# Mutating a minibinder against a DUF3168 domain-containing protein

The target is a DUF3168 domain-containing protein from Hyphomicrobiales.

Target sequence: MSHDAGSQLLAALRARLVADAALEALLGGPGRIHDGPPRDAALPYLAIDTVAGRPIGGVGLDLVEHEIVVSAWSRAGGKREALALADRVDLSLAETPPAPAGHRLVSLRLDRRDARLARDRVTAIATLTFRAVTEAP

Starting minibinder: RRQQVFNLKIAARHFKALAQLVGDPTVIARLRAVARAPGDPAAAFRALVRDLIEKLGDRDEKAARFGEFLLDQGPDDPAILREFAREILRELQ

Predicted starting complex, target first:
């Protein structure tokens, strides 16, 4: 395959979430889902970050384990909007799992969900941490 | 924690590879016990995986990580776990 598993998984996750009409409605329109932290992005928004994967398959089998962080950022007041966005992300991926090009998705699991206020005490951040495993063909 | 995806057929192929690398003669009988468990099979399945990791030792780091992946992120639902055991048995037979 010409692209690494992490890049393909990130692209598939973003494509899935971009295609979710309910999520777009909660975000207030298109262009709100970013690969990594954006600069000067309109709120609310989602940012997706894929931490480096590691091989886990033996005997000539190519499994890669990934950690994926999806964060929802909001300034609507309190944590409610950020948590609603995170809830929709979780449901969206369960309804229609991502399909990484040139790879098979073996496992996708939500490990952690939390929310906090940023240092400015106005911006709320809800964070989902997923664990995923992909198989190369 | 919530499992959005767990592909039983792919995971079973990798379990087979781990089991064959270890060569433990008790694996089929233990998988049958998991598949037929009237209650929650999780403890029996987890014990099997831990035993395979221990017997594997440091012979194959990636195979050990697959075993650890199953302990950490494998299915918790008893029905899915029984079906996973059946899928592994299909691969071994």
């Amino acid at each position: 395959m010409s692209h690494d598993a992490g890049s393909q998984l990130l692209a598939a996750l973003r494509a899935r979430l971009v295609a979710d009409a309910a999520l777009e409605a909660l975000l207030g329109g298109p262009g709100r889902i970013h690969d990594g932290p954006p600069r000067d992005a309109a709120l609310p928004y989602l940012a997706i970050d894929t931490v480096a994967g590691r091989p886990i398959g033996g005997v000539g089998l190519d499994l890669v384990e990934h950690e994926i962080v999806v964060s929802a950022w909001s300034r609507a007041g309190g944590k409610r909007e950020a948590l609603a966005l995170a809830d929709r992300v979780d449901l969206s991926l369960a309804e229609t799992p991502p399909a990484p090009a040139g790879h098979r998705l073996v496992s996708l699991r939500l490990d952690r969900r939390d929310a906090r206020l940023a240092r400015d005490r106005v911006t709320a951040i809800a964070t989902l941490t997923f664990r995923a495993v992909t198989e190369a063909p | 924690r919530r499992q959005q995806v767990f592909n039983l057929k792919i995971a079973a192929r990798h379990f087979k590879a781990l089991a064959q690398l270890v060569g433990d003669p008790t694996v089929i009988a233990r998988l049958r016990a998991v598949a037929r468990a009237p209650g929650d099979p999780a403890a029996a399945f987890r014990a099997l995986v831990r035993d395979l990791i221990e017997k594997l030792g440091d012979r194959d780091e990636k195979a050990a990580r697959f075993g650890e992946f199953l302990l950490d992120q494998g299915p918790d639902d008893p029905a899915i776990l029984r079906e996973f055991a059946r899928e592994i048995l299909r691969e071994l037979q």

Every structure and effect on binding described here was computed, not measured.

## Trial 1: R65→I

The verdict on R65→I was a predicted destabilization of binding. The binder's R65, in helix 4, had hydrogen-bonded to the backbone of target P55. Isoleucine still touched target I56 but could not make that bond, which apparently mattered more than relieving the like-charge pairing with target R54. The starting sequence remained the working design.

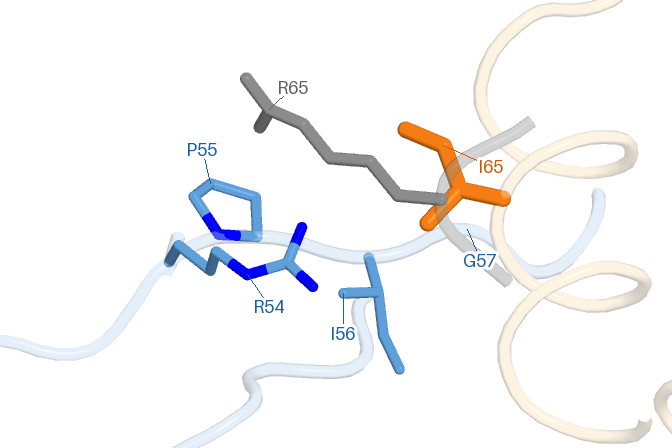
R65→I near target R54, P55 and I56, with the old side chain gray, the new one orange and target residues blue. Throughout, dashed lines are the polar contacts of just the one model drawn; the discussion ignores those that don't recur across predictions.

## Trial 2: V5→K and D76→Y

Following V5→K and D76→Y, predicted binding was essentially unaltered. In the binder's first strand, K5 kept its backbone bond to target L108 and still lay against P97 and L105, perhaps through its hydrocarbon stem. In a binder loop, Y76 gave up the aspartate's salt bridge to target R109, suggesting that this bridge was dispensable. Neither mutation was kept.

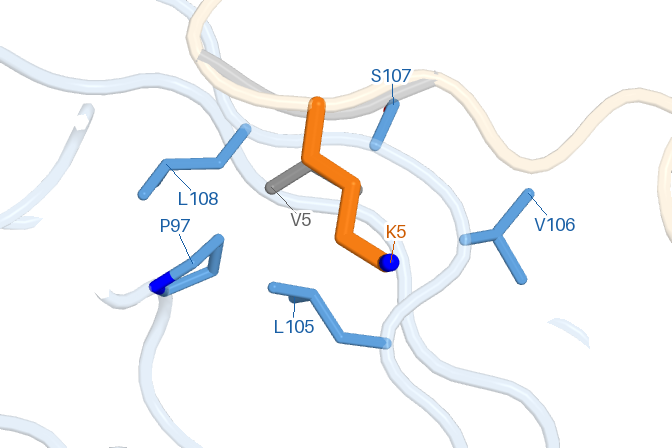
V5→K beside target P97, L105, S107 and L108.

## Trial 3: N7→D and I28→A

With N7→D and I28→A, the modelled interaction was reinforced. Binder loop residue 7 kept the same backbone bond and contact with target V106, while residue 28, in helix 2, had no steady target contact before or after. These contacts did not explain the gain, and neither mutation could be credited alone. Both entered the working design.

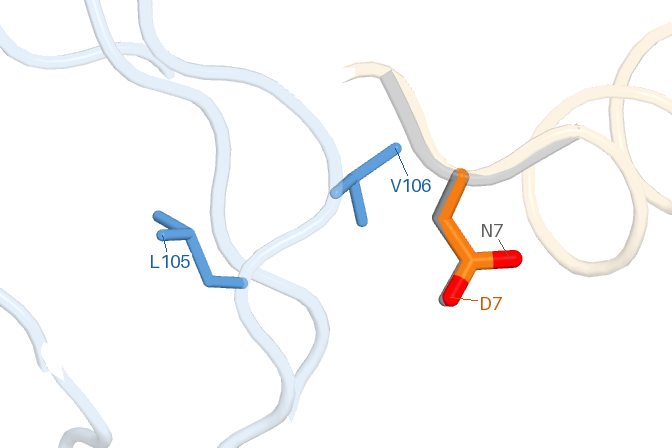
N7→D beside target L105 and V106.

## Trial 4: R65→W and F69→V

R65→W with F69→V was predicted to be strongly destabilizing for binding. Tryptophan lay against target R54, P55 and I56 but lacked the hydrogen bond to P55. A turn further along helix 4, valine retained target I56 but no longer reached S107 or V133, probably being too short. Both mutations were discarded.

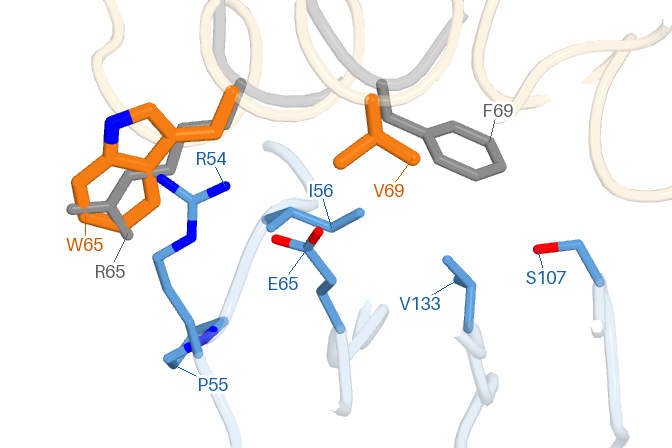
R65→W and F69→V among target R54, P55, I56, S107 and V133.

## Trial 5: F6→Y

After F6→Y, computed binding was sharply reduced. The binder's F6 had only grazed target V106 and S107, whereas tyrosine pressed against S107 and hydrogen-bonded to R109. However, binder R2 lost its backbone bond to target L110, and binder R1 lost contacts too. The added hydroxyl may have disturbed the strand's seating, and F6 stayed.

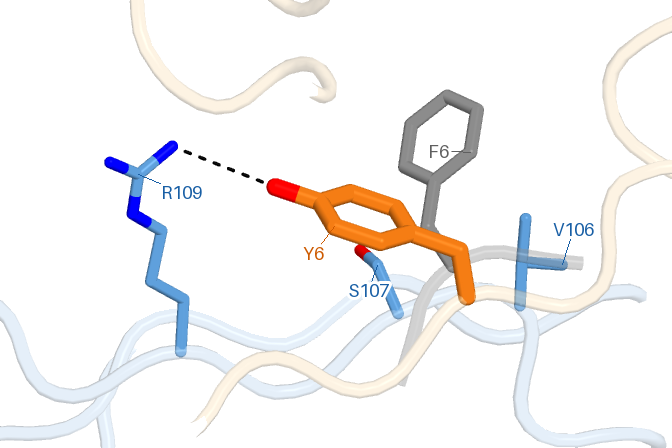
F6→Y near target V106, S107 and R109.

## Trial 6: F6→Y and K62→R

Due to F6→Y and K62→R together, the predicted interaction was undermined. Binder Y6 again touched target S107. In helix 4, R62 added a salt bridge to target D62 and hydrogen bonds to the backbone of I56 and G57. The setback was smaller than with tyrosine alone, so arginine may have partly compensated, but the pair was dropped.

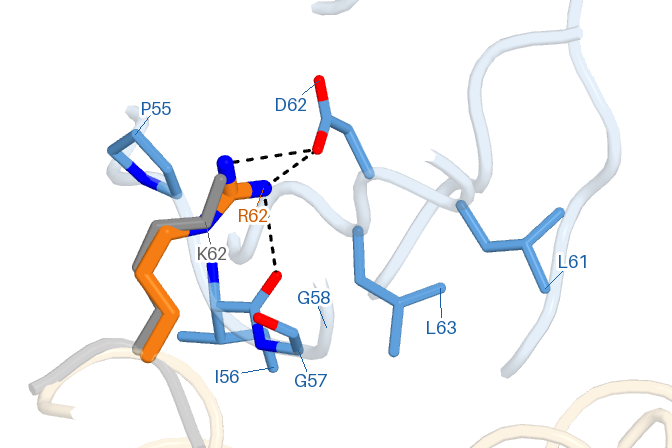
K62→R beside target I56, G57 and D62.

## Trial 7: Q4→F

Q4→F was judged stabilizing for binding in the model. The binder's glutamine, in the first strand, had hydrogen-bonded to target D90 and the L110 backbone. Phenylalanine gave up those bonds, preserved the backbone pairing with target L108, and nestled among D90, L93, A94, L108, R109, L110 and F130. Filling this largely hydrophobic pocket probably outweighed the lost polar bonds. F4 joined the working design.

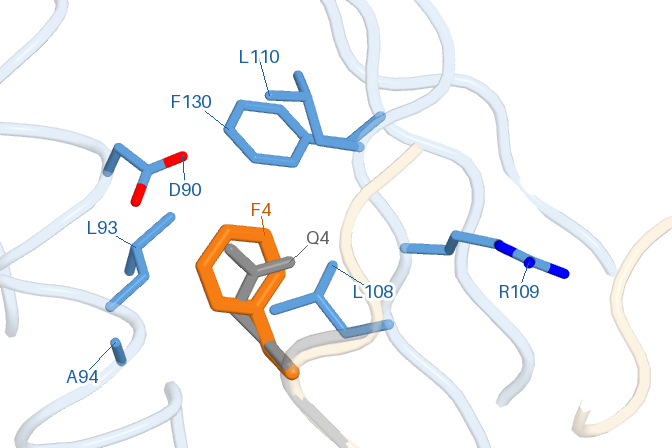
Q4→F among target D90, L93, A94, L108, L110 and F130.

## Trial 8: Q3→A and F69→Q

Following Q3→A and F69→Q, expected binding was reduced. The binder's Q3 had hydrogen-bonded to the backbone of target L108 and leaned on R109, while alanine only brushed the surface. Binder Q69 touched target I56, E65 and V133 but lost S107, and a flexible amide may cover this patch less well than a ring. Either change could have been responsible, and neither was retained.

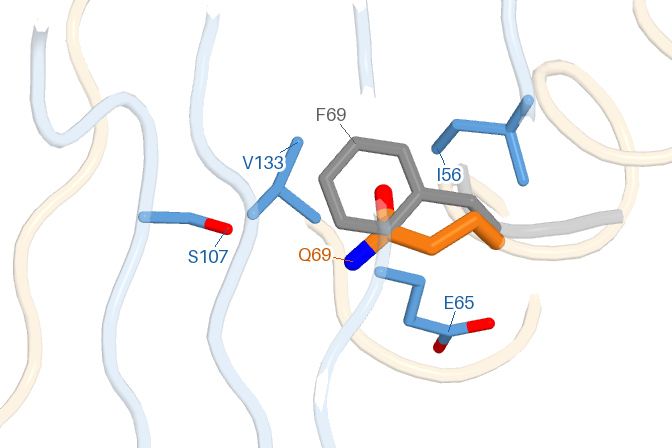
F69→Q near target I56, E65, S107 and V133.

## Trial 9: R13→Y and Q73→E

With R13→Y and Q73→E, the computed interaction was severely undermined. The binder's R13, in helix 1, had formed a salt bridge with target E135, and its Q73 had hydrogen-bonded to target E65. Removing the positive charge and placing a negative one near target E65 and D111 could both be unfavorable. The variant could not be reliably placed on the target, so this remained conjecture. The working design stood.

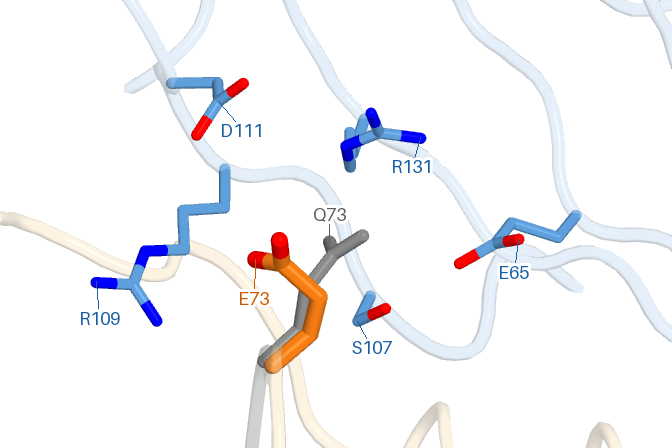
Q73→E near target E65, R109, D111 and R131.

## Trial 10: A63→M and A64→V

The predicted verdict on A63→M with A64→V was stabilization of binding. In binder helix 4, A63 had scarcely reached target G57 and G58. The longer methionine settled against G57, and binder K62 regained a backbone bond to that glycine. Residue 64 made no steady target contact in either form. Closer coverage of the target loop may have helped, although neither change was tested alone. Both were carried forward.

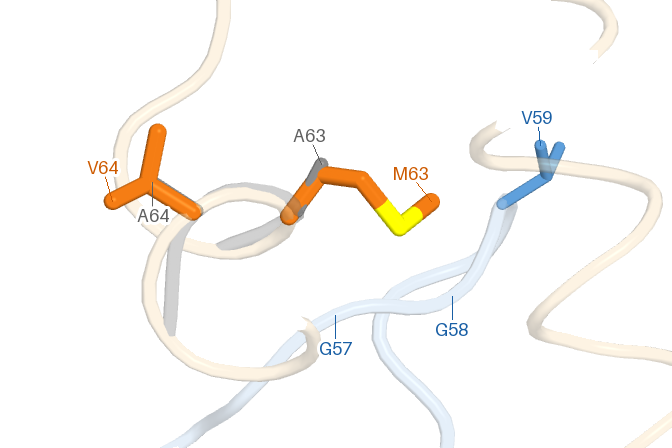
A63→M and A64→V near target G57, G58 and V59.

## Trial 11: H14→Q and R65→V

After H14→Q and R65→V, modelled binding was reduced. In binder helix 1, Q14 reached target G57, L61 and the G58 backbone but lost histidine's hydrogen bond to E135. Binder R13 lost its salt bridge to E135 as well. Valine, like the earlier replacements for R65, could not bond to target P55. The new contacts apparently failed to offset these losses, and the pair was rejected.

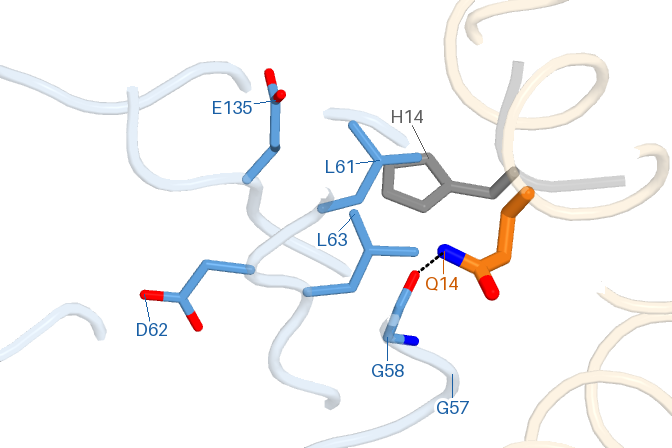
H14→Q near target G58, L61, L63 and E135.

## Trial 12: R2→K and D7→M

Due to R2→K and D7→M, the interaction was predicted to weaken. Binder K2 preserved the salt bridge to target D90 and the backbone bond to L110, and binder M7 preserved the contacts with target V106. Nothing in the contacts accounted for the decline. R2 and D7 stayed.

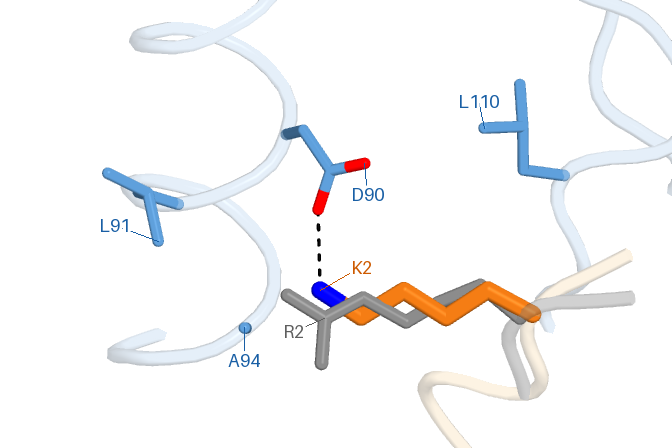
R2→K beside target D90, A94 and L110.

## Trial 13: V5→L and I10→A

V5→L with I10→A was computed to be destabilizing for binding. Binder L5 exchanged side-chain contacts with target S107 and L108 for V106. In helix 1, A10 kept target V106 but lost R104 and E135. Since position 5 had accepted lysine alongside D76→Y, the shortened residue 10 was a plausible, unproven cause. Neither mutation was adopted.

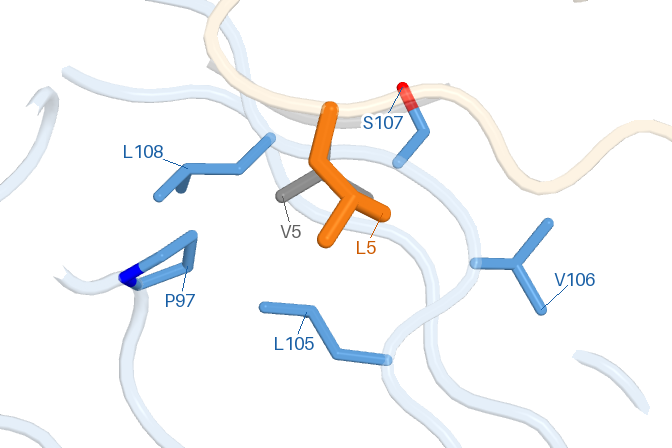
V5→L among target P97, L105, V106, S107 and L108.

## Trial 14: F6→Y

Following F6→Y in the updated working design, predicted binding was reduced. Tyrosine rested against target S107, which phenylalanine had only skimmed. No other contacts changed, so the strand disturbance seen in trial 5 could not be the whole explanation for tyrosine's cost. F6 was retained.

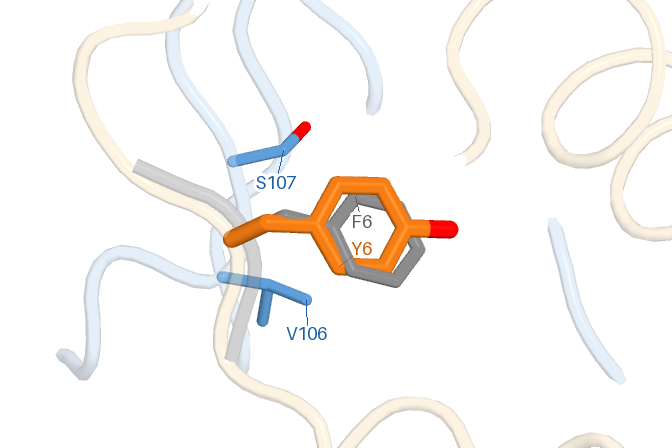
F6→Y beside target V106 and S107.

## Trial 15: F69→H

With F69→H, the modelled interaction was essentially undisturbed. The binder's histidine stayed against target I56 and V133 and hydrogen-bonded to E65 and S107. Unlike valine and glutamine, it retained both a flat ring and contact with S107, which may explain why it was tolerated. The working design kept F69.

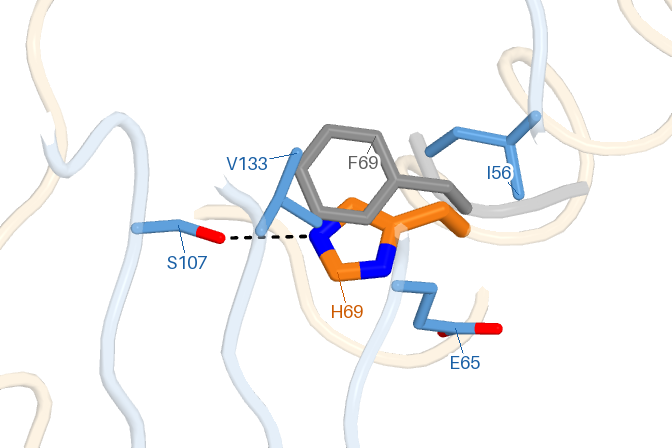
F69→H among target I56, E65, S107 and V133.

## Trial 16: F4→W and H14→I

The verdict on F4→W with H14→I was a large predicted destabilization of binding. Binder W4 hydrogen-bonded to target D90 but lost L93, R109, L110 and F130, suggesting that it was too bulky for the pocket. Binder I14 touched target L61 and L63 but could not hydrogen-bond to E135. Their separate effects were unresolved, and both were discarded.

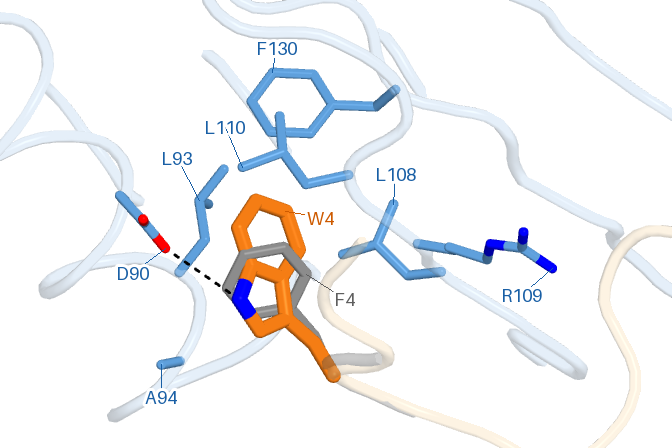
F4→W near target D90, L93, L108, L110 and F130.

## The final design

The best design came from trial 10 and carried Q4→F, N7→D, I28→A, A63→M and A64→V. It was predicted to bind far better than the start, with a confidently modelled interface.

Final sequence: RRQFVFDLKIAARHFKALAQLVGDPTVAARLRAVARAPGDPAAAFRALVRDLIEKLGDRDEKMVRFGEFLLDQGPDDPAILREFAREILRELQ

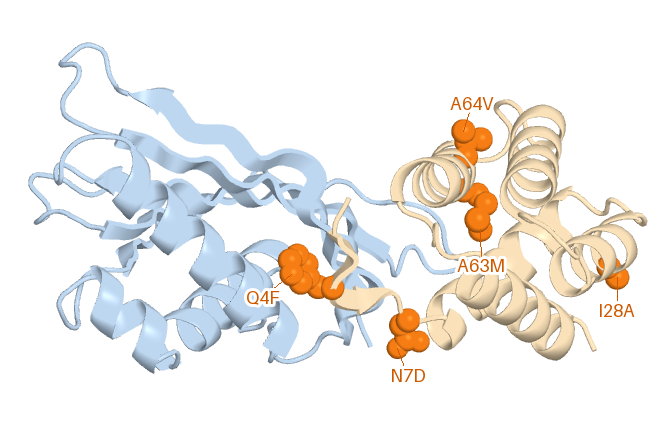
The final complex, with the target pale blue, the binder pale orange and side chains that differ from the start as orange spheres.

## What the target wants from a binder

The predictions favored a binder whose first strand and following loop paired with the backbone of target V106, L108 and L110. The clearest side-chain gain was phenylalanine at binder position 4, in the pocket lined by target L93, L108, L110 and F130. Binder R2 supplied a positive charge for target D90.

In helix 1, the favored arrangement had a bulky hydrophobic I10 against target V106, with a positive R13 and a hydrogen-bonding H14 facing target E135, although these were only tested in paired mutations. In helix 4, the predictions favored arginine at 65 to bond with the backbone of target P55, and phenylalanine or histidine at 69 against target I56 and V133. Methionine at 63, beside target G57, was favored together with V64, as was D7 together with A28.

The predictions argued against tyrosine at binder position 6 and hydrophobic replacements for R65. Less certainly, they disfavored tryptophan at 4, glutamate at 73 and giving up the polar contacts with target E135.